User: Here is a target, a STAS-like domain-containing protein from Pseudomonas: MNAMTIYVAKDFTRMPCVRNREDGKNSGEEFRDEILLPALRTNDQVVVDLDGVLSLGSSFLEEAFGGLVRKGYFTAKELGAKLVLKFQLASYVEETWGYIKIARKES

And here is the starting nanobody: QVQLVESGGGLVQVGGSLRLSCVVSGSYFRFLSVGWYRQAPGKRREMVADILNNGKTNYAGSVKGRFTISRDNAKKTSYLQMNNVKPEDTGVYYCRLEPAKGYWGQGTQVTVSS

A model of the two together, with the target as the first chain:
């Protein structure tokens, strides 16, 4: 079993607050497409560690994680088996899993 | 902008060794897989080895046991250690990133001489 840890603050940005590429640098769309998806496609487990970020936007979280389901890359069930979210404030982890679970695949 | 630069090619005698390097810029390298390919004159480009973002490696049967692929994420570099080279190893060697399709380096020539 292979696992990979993504340290968002170190590997990407300390300010994960932007939704899409057209909205600015270091967006949830960019994170999903260039980091999260490659990690999920080649590893049995992926840990996303948000500790150390200076802020954390709901739009970023929904795009990066809910967007995995909305774009049809993974189901919520598959993500439950592969993805681990780590952050010192459990409410953000719960919010993010909420986005994953309510997301519907877009046609 | 993603750029890949291969180096380390040259003339090597049969049975000898050579180490190729692929330096990558403009990407989140540690989350990408790196593949090495080669193209001999008159032949199509073929996969030689790859190394996934989790460190797992795969090799073509023709080089298994002789070549070793590796990566150094701090330097954003992949290496291909070529040992016990054979004449059929002659060709231009390229690196490629996945999933960043279409990103190839310019290649580095390896010539195996008797």
């Amino acid at each position: 079993m292979n696992a990979m840890t993504i340290y968002v603050a170190k590997d990407f940005t300390r300010m994960p607050c932007v939704r899409n590429r057209e909205d600015g640098k270091n967006s949830g769309e960019e994170f999903r497409d260039e980091i999260l998806l490659p990690a999920l496609r080649t590893n049995d487990q992926v840990v996303v560690d948000l500790d150390g970020v200076l802020s954390l936007g709901s739009s970023f979280l929904e795009e990066a994680f809910g967007g995995l389901v909305r774009k049809g890359y993974f189901t919520a069930k598959e993500l439950g088996a592969k993805l681990v979210l780590k952050f010192q404030l459990a409410s953000y982890v719960e919010e993010t899993w909420g986005y994953i679970k309510i997301a519907r695949k877009e046609s | 902008q993603v750029q890949l630069v291969e180096s380390g090619g040259g003339l090597v005698q049969v049975g000898g060794s050579l180490r190729l390097s692929c330096v990558v810029s403009g990407s989140y390298f540690r989350f990408l897989s790196v593949g090495w390919y080669r193209q001999a004159p008159g032949k199509r480009r073929e996969m030689v080895a790859d190394i996934l973002n989790n460190g797992k490696t795969n090799y073509a049967g023709s080089v298994k046991g002789r070549f070793t692929i590796s990566r150094d994420n701090a330097k954003k570099t992949s290496y291909l250690q070529m040992n016990n080279v054979k004449p059929e190893d002659t060709g231009v060697y390229y690196c490629r990133l996945e999933p960043a399709k279409g990103y190839w380096g310019q290649g580095t020539q390896v010539t195996v001489s008797s």

How does it sit on the target?

Expert: It binds in the model mainly through CDR1 and CDR2, with residues numbered sequentially along each chain. In CDR1, Y28 packs against the target's F12, E30, E34 and I35 and hydrogen-bonds to E30. R30 forms a salt bridge with target D11 and a hydrogen bond to the T5 backbone, while F31 rests on target M4, I6, D11 and I35.

In CDR2, N53 lies against target M4 and hydrogen-bonds to T42, N43 and the P38 backbone, and N54 bonds to the target's T42 backbone. From CDR3, P99 leans on target P38. All structures and outcomes here are computed, and none has been confirmed by experiment.

User: What happens with R to Q at position 30?

Expert: This mutant is expected to be a much weaker binder, and it has no reliable pose. Glutamine can hydrogen-bond but is neutral, so losing the salt bridge to target D11 is a plausible cause.

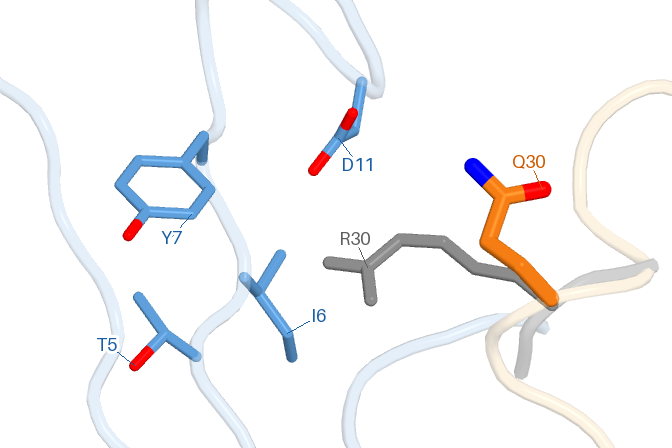
R to Q at position 30 near target T5 and D11, with the old side chain gray, the new one orange and target residues blue. These views use one predicted model apiece and draw its polar contacts as dashes; the text counts only contacts that most of the models share.

User: And N to Y at position 53?

Expert: A much weaker binder is expected, with no trustworthy placement. Asparagine's compact amide bonds to target P38, T42 and N43, and a bulky ring probably cannot reproduce that arrangement.

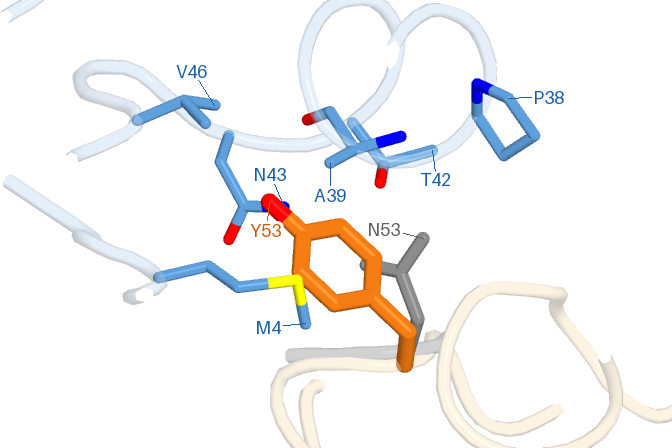
N to Y at position 53, overlaid on the earlier pose near target M4, P38, T42 and N43.

User: What about R to Q at position 30, F to W at position 31 and P to I at position 99 together?

Expert: The combination is expected to bind much more weakly, and its pose is uncertain. It alters residues facing target D11, I35 and P38. Glutamine at 30 is very costly alone, so this says little about the other substitutions.

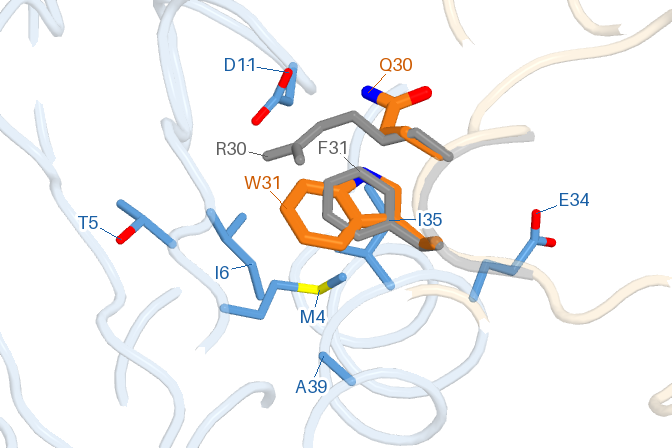
F to W at position 31 and R to Q at position 30, overlaid on the earlier pose near target M4, D11 and I35.

User: How does S to N at position 33 fare?

Expert: It is expected to be a stronger binder and becomes the best design so far. This CDR1 serine only grazes target T42, whereas the longer asparagine hydrogen-bonds to it. The binder's L52 and N53 now pack against T42 too, although N53 gives up its own bond there. A closer fit around that threonine may explain the gain.

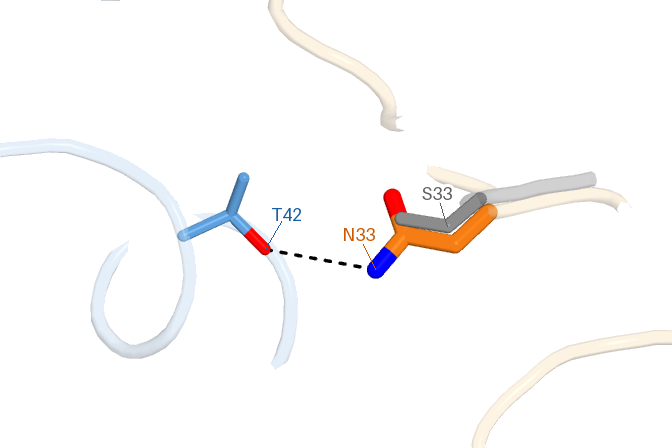
S to N at position 33 beside target T42.

User: With N33 kept, what does R to N at position 30 do?

Expert: It is expected to make a far weaker binder than the best design so far, without a dependable pose. Asparagine is short and uncharged, so it probably cannot replace arginine's links to target T5 and D11.

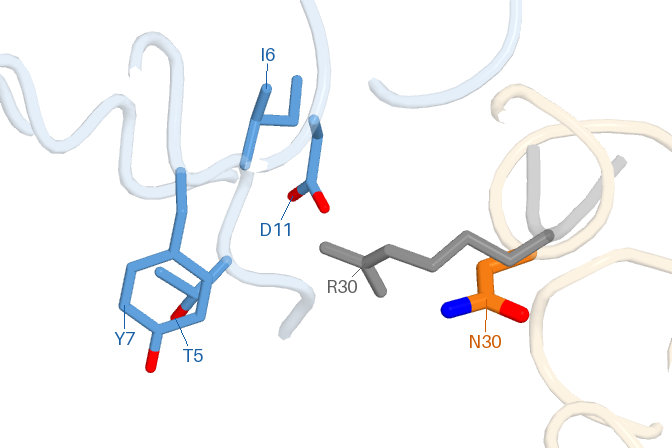
R to N at position 30 near target T5 and D11.

User: Take Y to V at position 28, R to G at position 30 and F to Y at position 31.

Expert: That mutant is expected to be much weaker, and its placement is unresolved. Valine lacks the ring that covers target F12 and I35, glycine cannot pair with D11, and tyrosine brings a hydroxyl to a largely oily patch. Any of these could contribute.

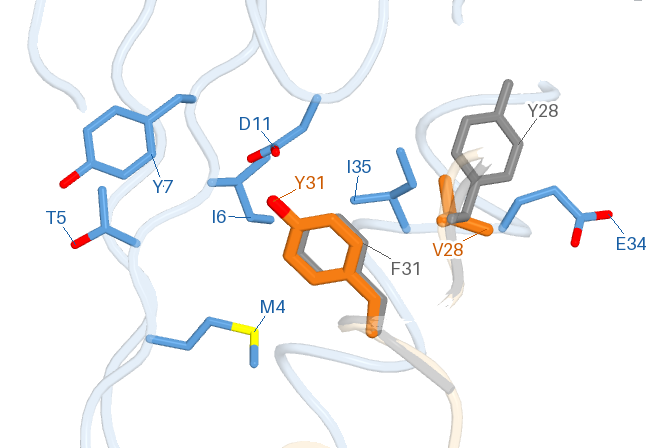
F to Y at position 31 and Y to V at position 28, overlaid on the earlier pose near target M4, D11, E34 and I35.

User: What about N to H at position 33?

Expert: Expect a much weaker binder, with no credible pose. Histidine is polar too, but its ring may be too large or wrongly angled to keep asparagine's hydrogen bond to target T42.

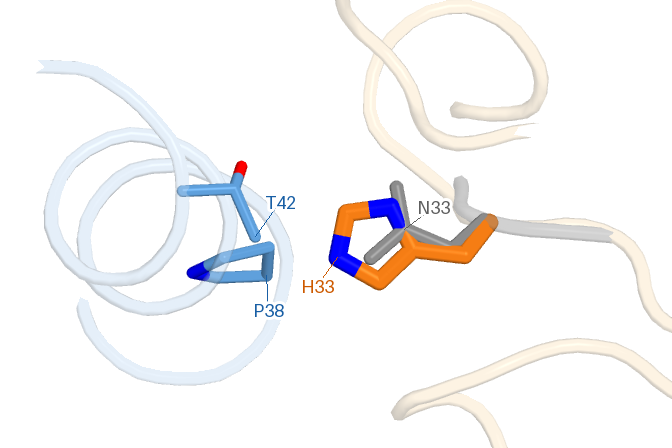
N to H at position 33 near target P38 and T42.

User: And N to G at position 54?

Expert: The expected result is a far weaker binder that the model cannot place with confidence. The binder's N54 packs on target T42 and bonds to its backbone. Glycine removes the side chain and may also loosen CDR2.

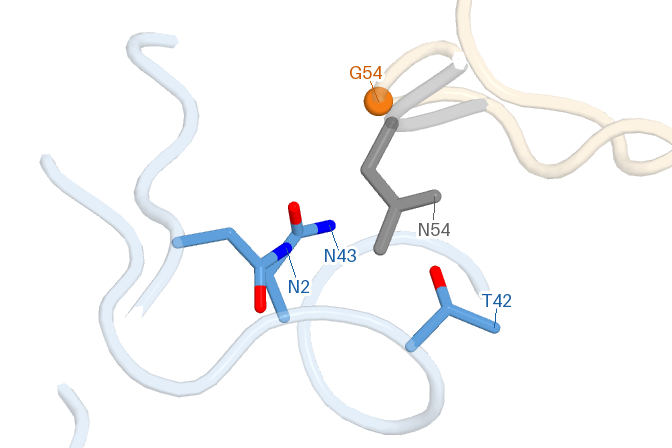
N to G at position 54 near target N2, T42 and N43.

User: How about N to S at position 53?

Expert: This is expected to be a much weaker binder, again lacking a reliable pose. Asparagine here packs on target M4 and T42 while bonding to N43 and the P38 backbone. Serine is probably too short to span them.

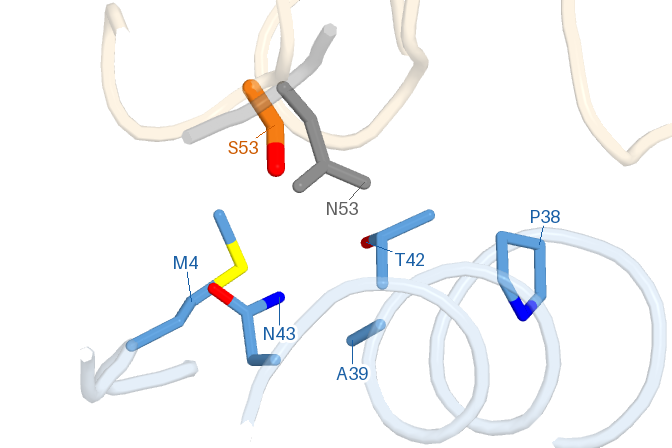
N to S at position 53 near target M4, P38, T42 and N43.

User: And N to W at position 53?

Expert: Tryptophan is also expected to give a far weaker binder, with an uncertain placement. Since both smaller and larger replacements fare badly, the site around target P38 and N43 seems to need asparagine's particular size and bonding pattern.

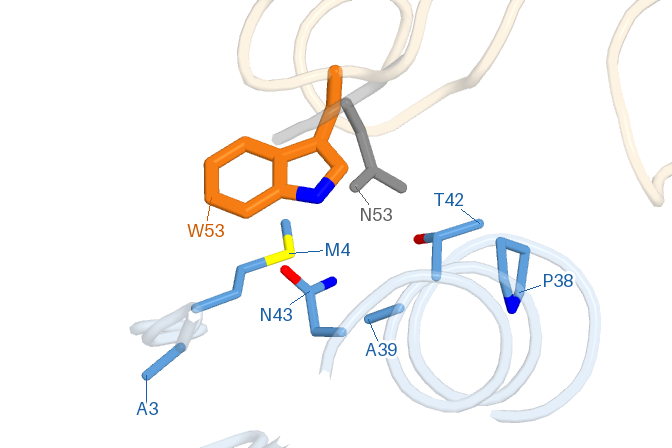
N to W at position 53 near target M4, P38, T42 and N43.

User: What does S to R at position 27 do?

Expert: The mutant is expected to be a stronger binder, so it is now the best design so far. Serine at this CDR1 position has no lasting contact. Arginine forms a salt bridge with target E30, packs on F12, and hydrogen-bonds to N26 and the F12 backbone. Its length and positive charge appear to suit this acidic edge. Elsewhere, binder N54 gains a bond to target N43, and binder F31 loses contact with I6.

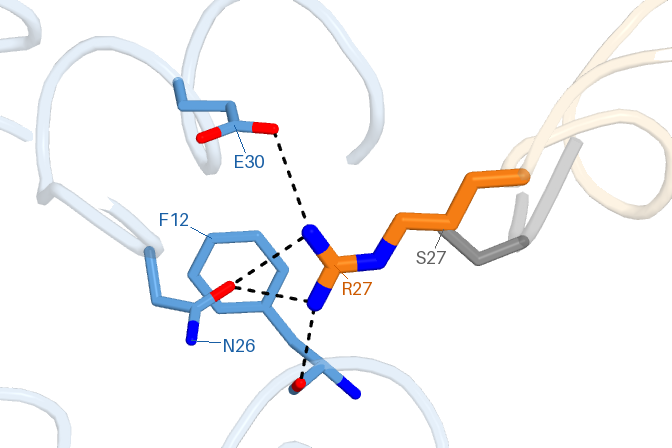
S to R at position 27 near target F12, N26 and E30.

User: Carrying R27 and N33 forward, what about F to H at position 31?

Expert: A far weaker binder is expected, and no pose is convincing. Phenylalanine lies against target M4, D11 and I35. The smaller, more polar histidine is probably a poor partner for the methionine and isoleucine.

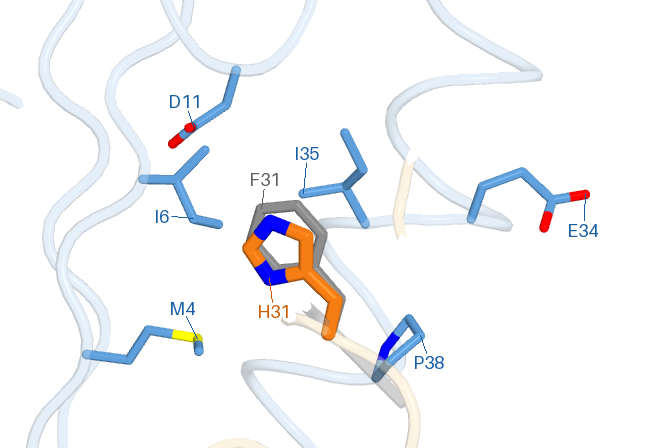
F to H at position 31, overlaid on the earlier pose near target M4, D11 and I35.

User: Consider R to A at position 27, Y to H at position 28 and F to D at position 31.

Expert: Together they are expected to yield a much weaker binder with no settled pose. Alanine cannot bridge to target E30, histidine offers F12 and I35 less surface, and aspartate puts negative charge near D11. Their separate costs are unknown.

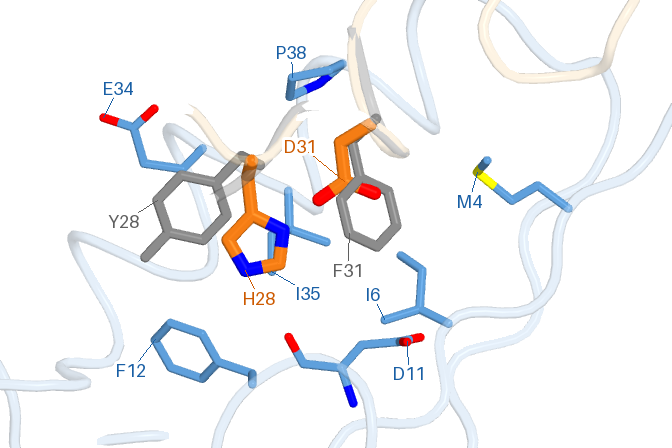
F to D at position 31 and Y to H at position 28, overlaid on the earlier pose near target D11, F12, E34 and I35.

User: What about R to K at position 27, R to M at position 30 and F to L at position 31?

Expert: This mutant is expected to be much weaker, and its position is unreliable. Lysine keeps the charge facing target E30 but has fewer hydrogen-bond donors. Methionine's side chain cannot donate the bond to the target's T5 backbone, R30's remaining contact at this stage. Leucine lacks the flat ring that meets M4 and I35. No single substitution can be blamed.

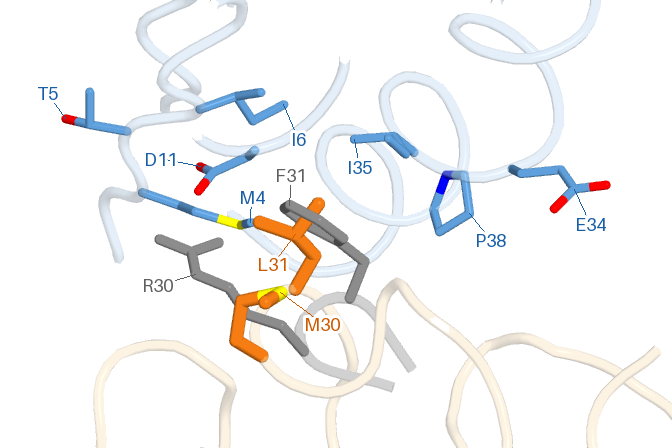
F to L at position 31 and R to M at position 30 near target M4, T5, D11 and I35.

User: And R to F at position 30, F to L at position 31 and N to F at position 33?

Expert: These are expected to produce a far weaker binder, with no dependable placement. Nonpolar rings replace the residues bonding to target T5 and T42, while the ring against M4 and I35 disappears. The lost hydrogen bonds, crowding or poorer packing could each matter.

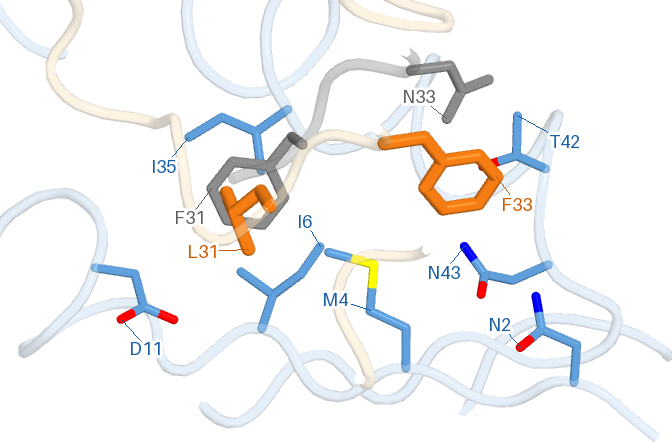
F to L at position 31 and N to F at position 33 near target M4, I35 and T42.

User: What about R to K at position 30, L to Q at position 32 and G to S at position 102?

Expert: This mutant is expected to be a stronger binder and takes over as the best design so far. Lysine forms a salt bridge with target D11 in place of arginine's bond to the T5 backbone. Leucine at 32 has no persistent contact, but glutamine hydrogen-bonds to both the side chain and backbone of target E34. Position 102, in CDR3, makes no steady contact before or after.

Binder F31 regains target I6, binder P99 packs on E34, and binder N54 trades its bond to N43 for packing on T42. Binder R27 stops packing on F12. The new polar contacts plausibly help, though no substitution is tested alone.

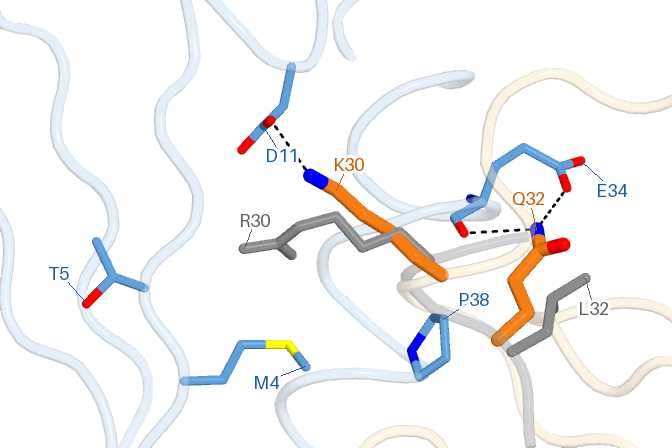
R to K at position 30 and L to Q at position 32 near target T5, D11 and E34.

User: With those kept, what does N to P at position 33 do?

Expert: It is expected to be a weaker binder, so asparagine stays. Proline cannot donate the hydrogen bond to target T42 and only brushes it and P38. Binder N53 recovers a bond to T42, but both N53 and N54 stop packing there, which suggests a looser fit.

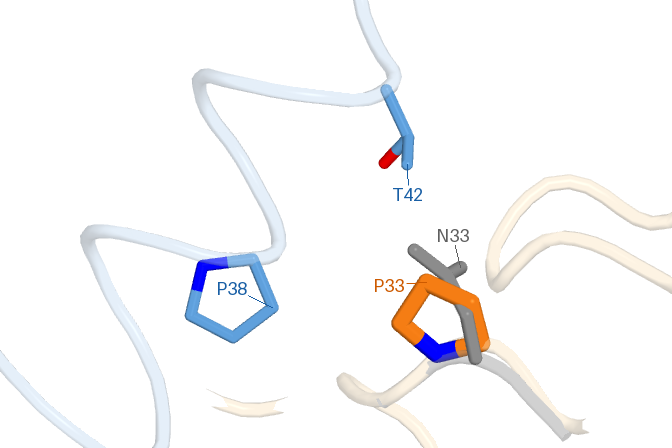
N to P at position 33 near target P38 and T42.

User: Which design is best overall, and what does this target want?

Expert: The best carries R27, K30, Q32, N33 and S102. It has a confidently modelled interface and is expected to be a much stronger binder than the start: QVQLVESGGGLVQVGGSLRLSCVVSGRYFKFQNVGWYRQAPGKRREMVADILNNGKTNYAGSVKGRFTISRDNAKKTSYLQMNNVKPEDTGVYYCRLEPAKSYWGQGTQVTVSS

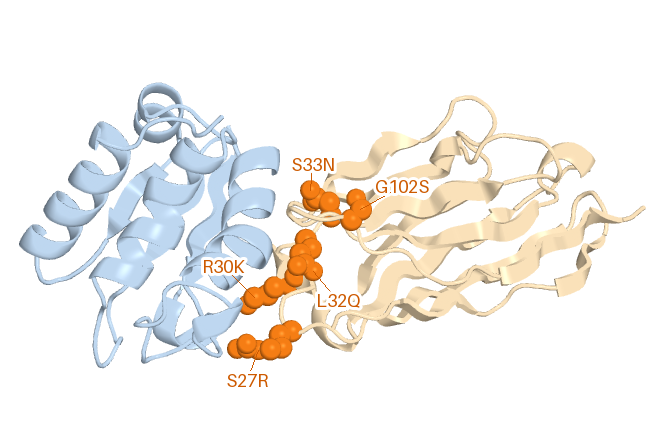
The final complex, with the target pale blue, the binder pale orange and side chains that differ from the start as orange spheres.

The predictions favor a CDR1 that combines positive charge with aromatic packing. Arginine at 27 meets target E30, and a long, positive side chain at 30 meets D11. Between and beside them, Y28 covers target F12 and I35, and F31 covers M4, I6 and I35, although position 28 is only ever changed in combination.

Along the target's helix, they favor polar amides: glutamine at 32 for E34, and asparagines at 33, 53 and 54 around P38, T42 and N43. Binder L52 adds packing on T42. In the final model, CDR3 supports this edge, with P99 and Y103 against target E34 and A100 against D33.

They disfavor neutral residues at 30, histidine at 31, histidine or proline at 33, serine or large rings at 53, and glycine at 54. The predicted gains all include a new polar contact from a barely engaged CDR1 position, with the aromatic residues and CDR2 asparagines left in place.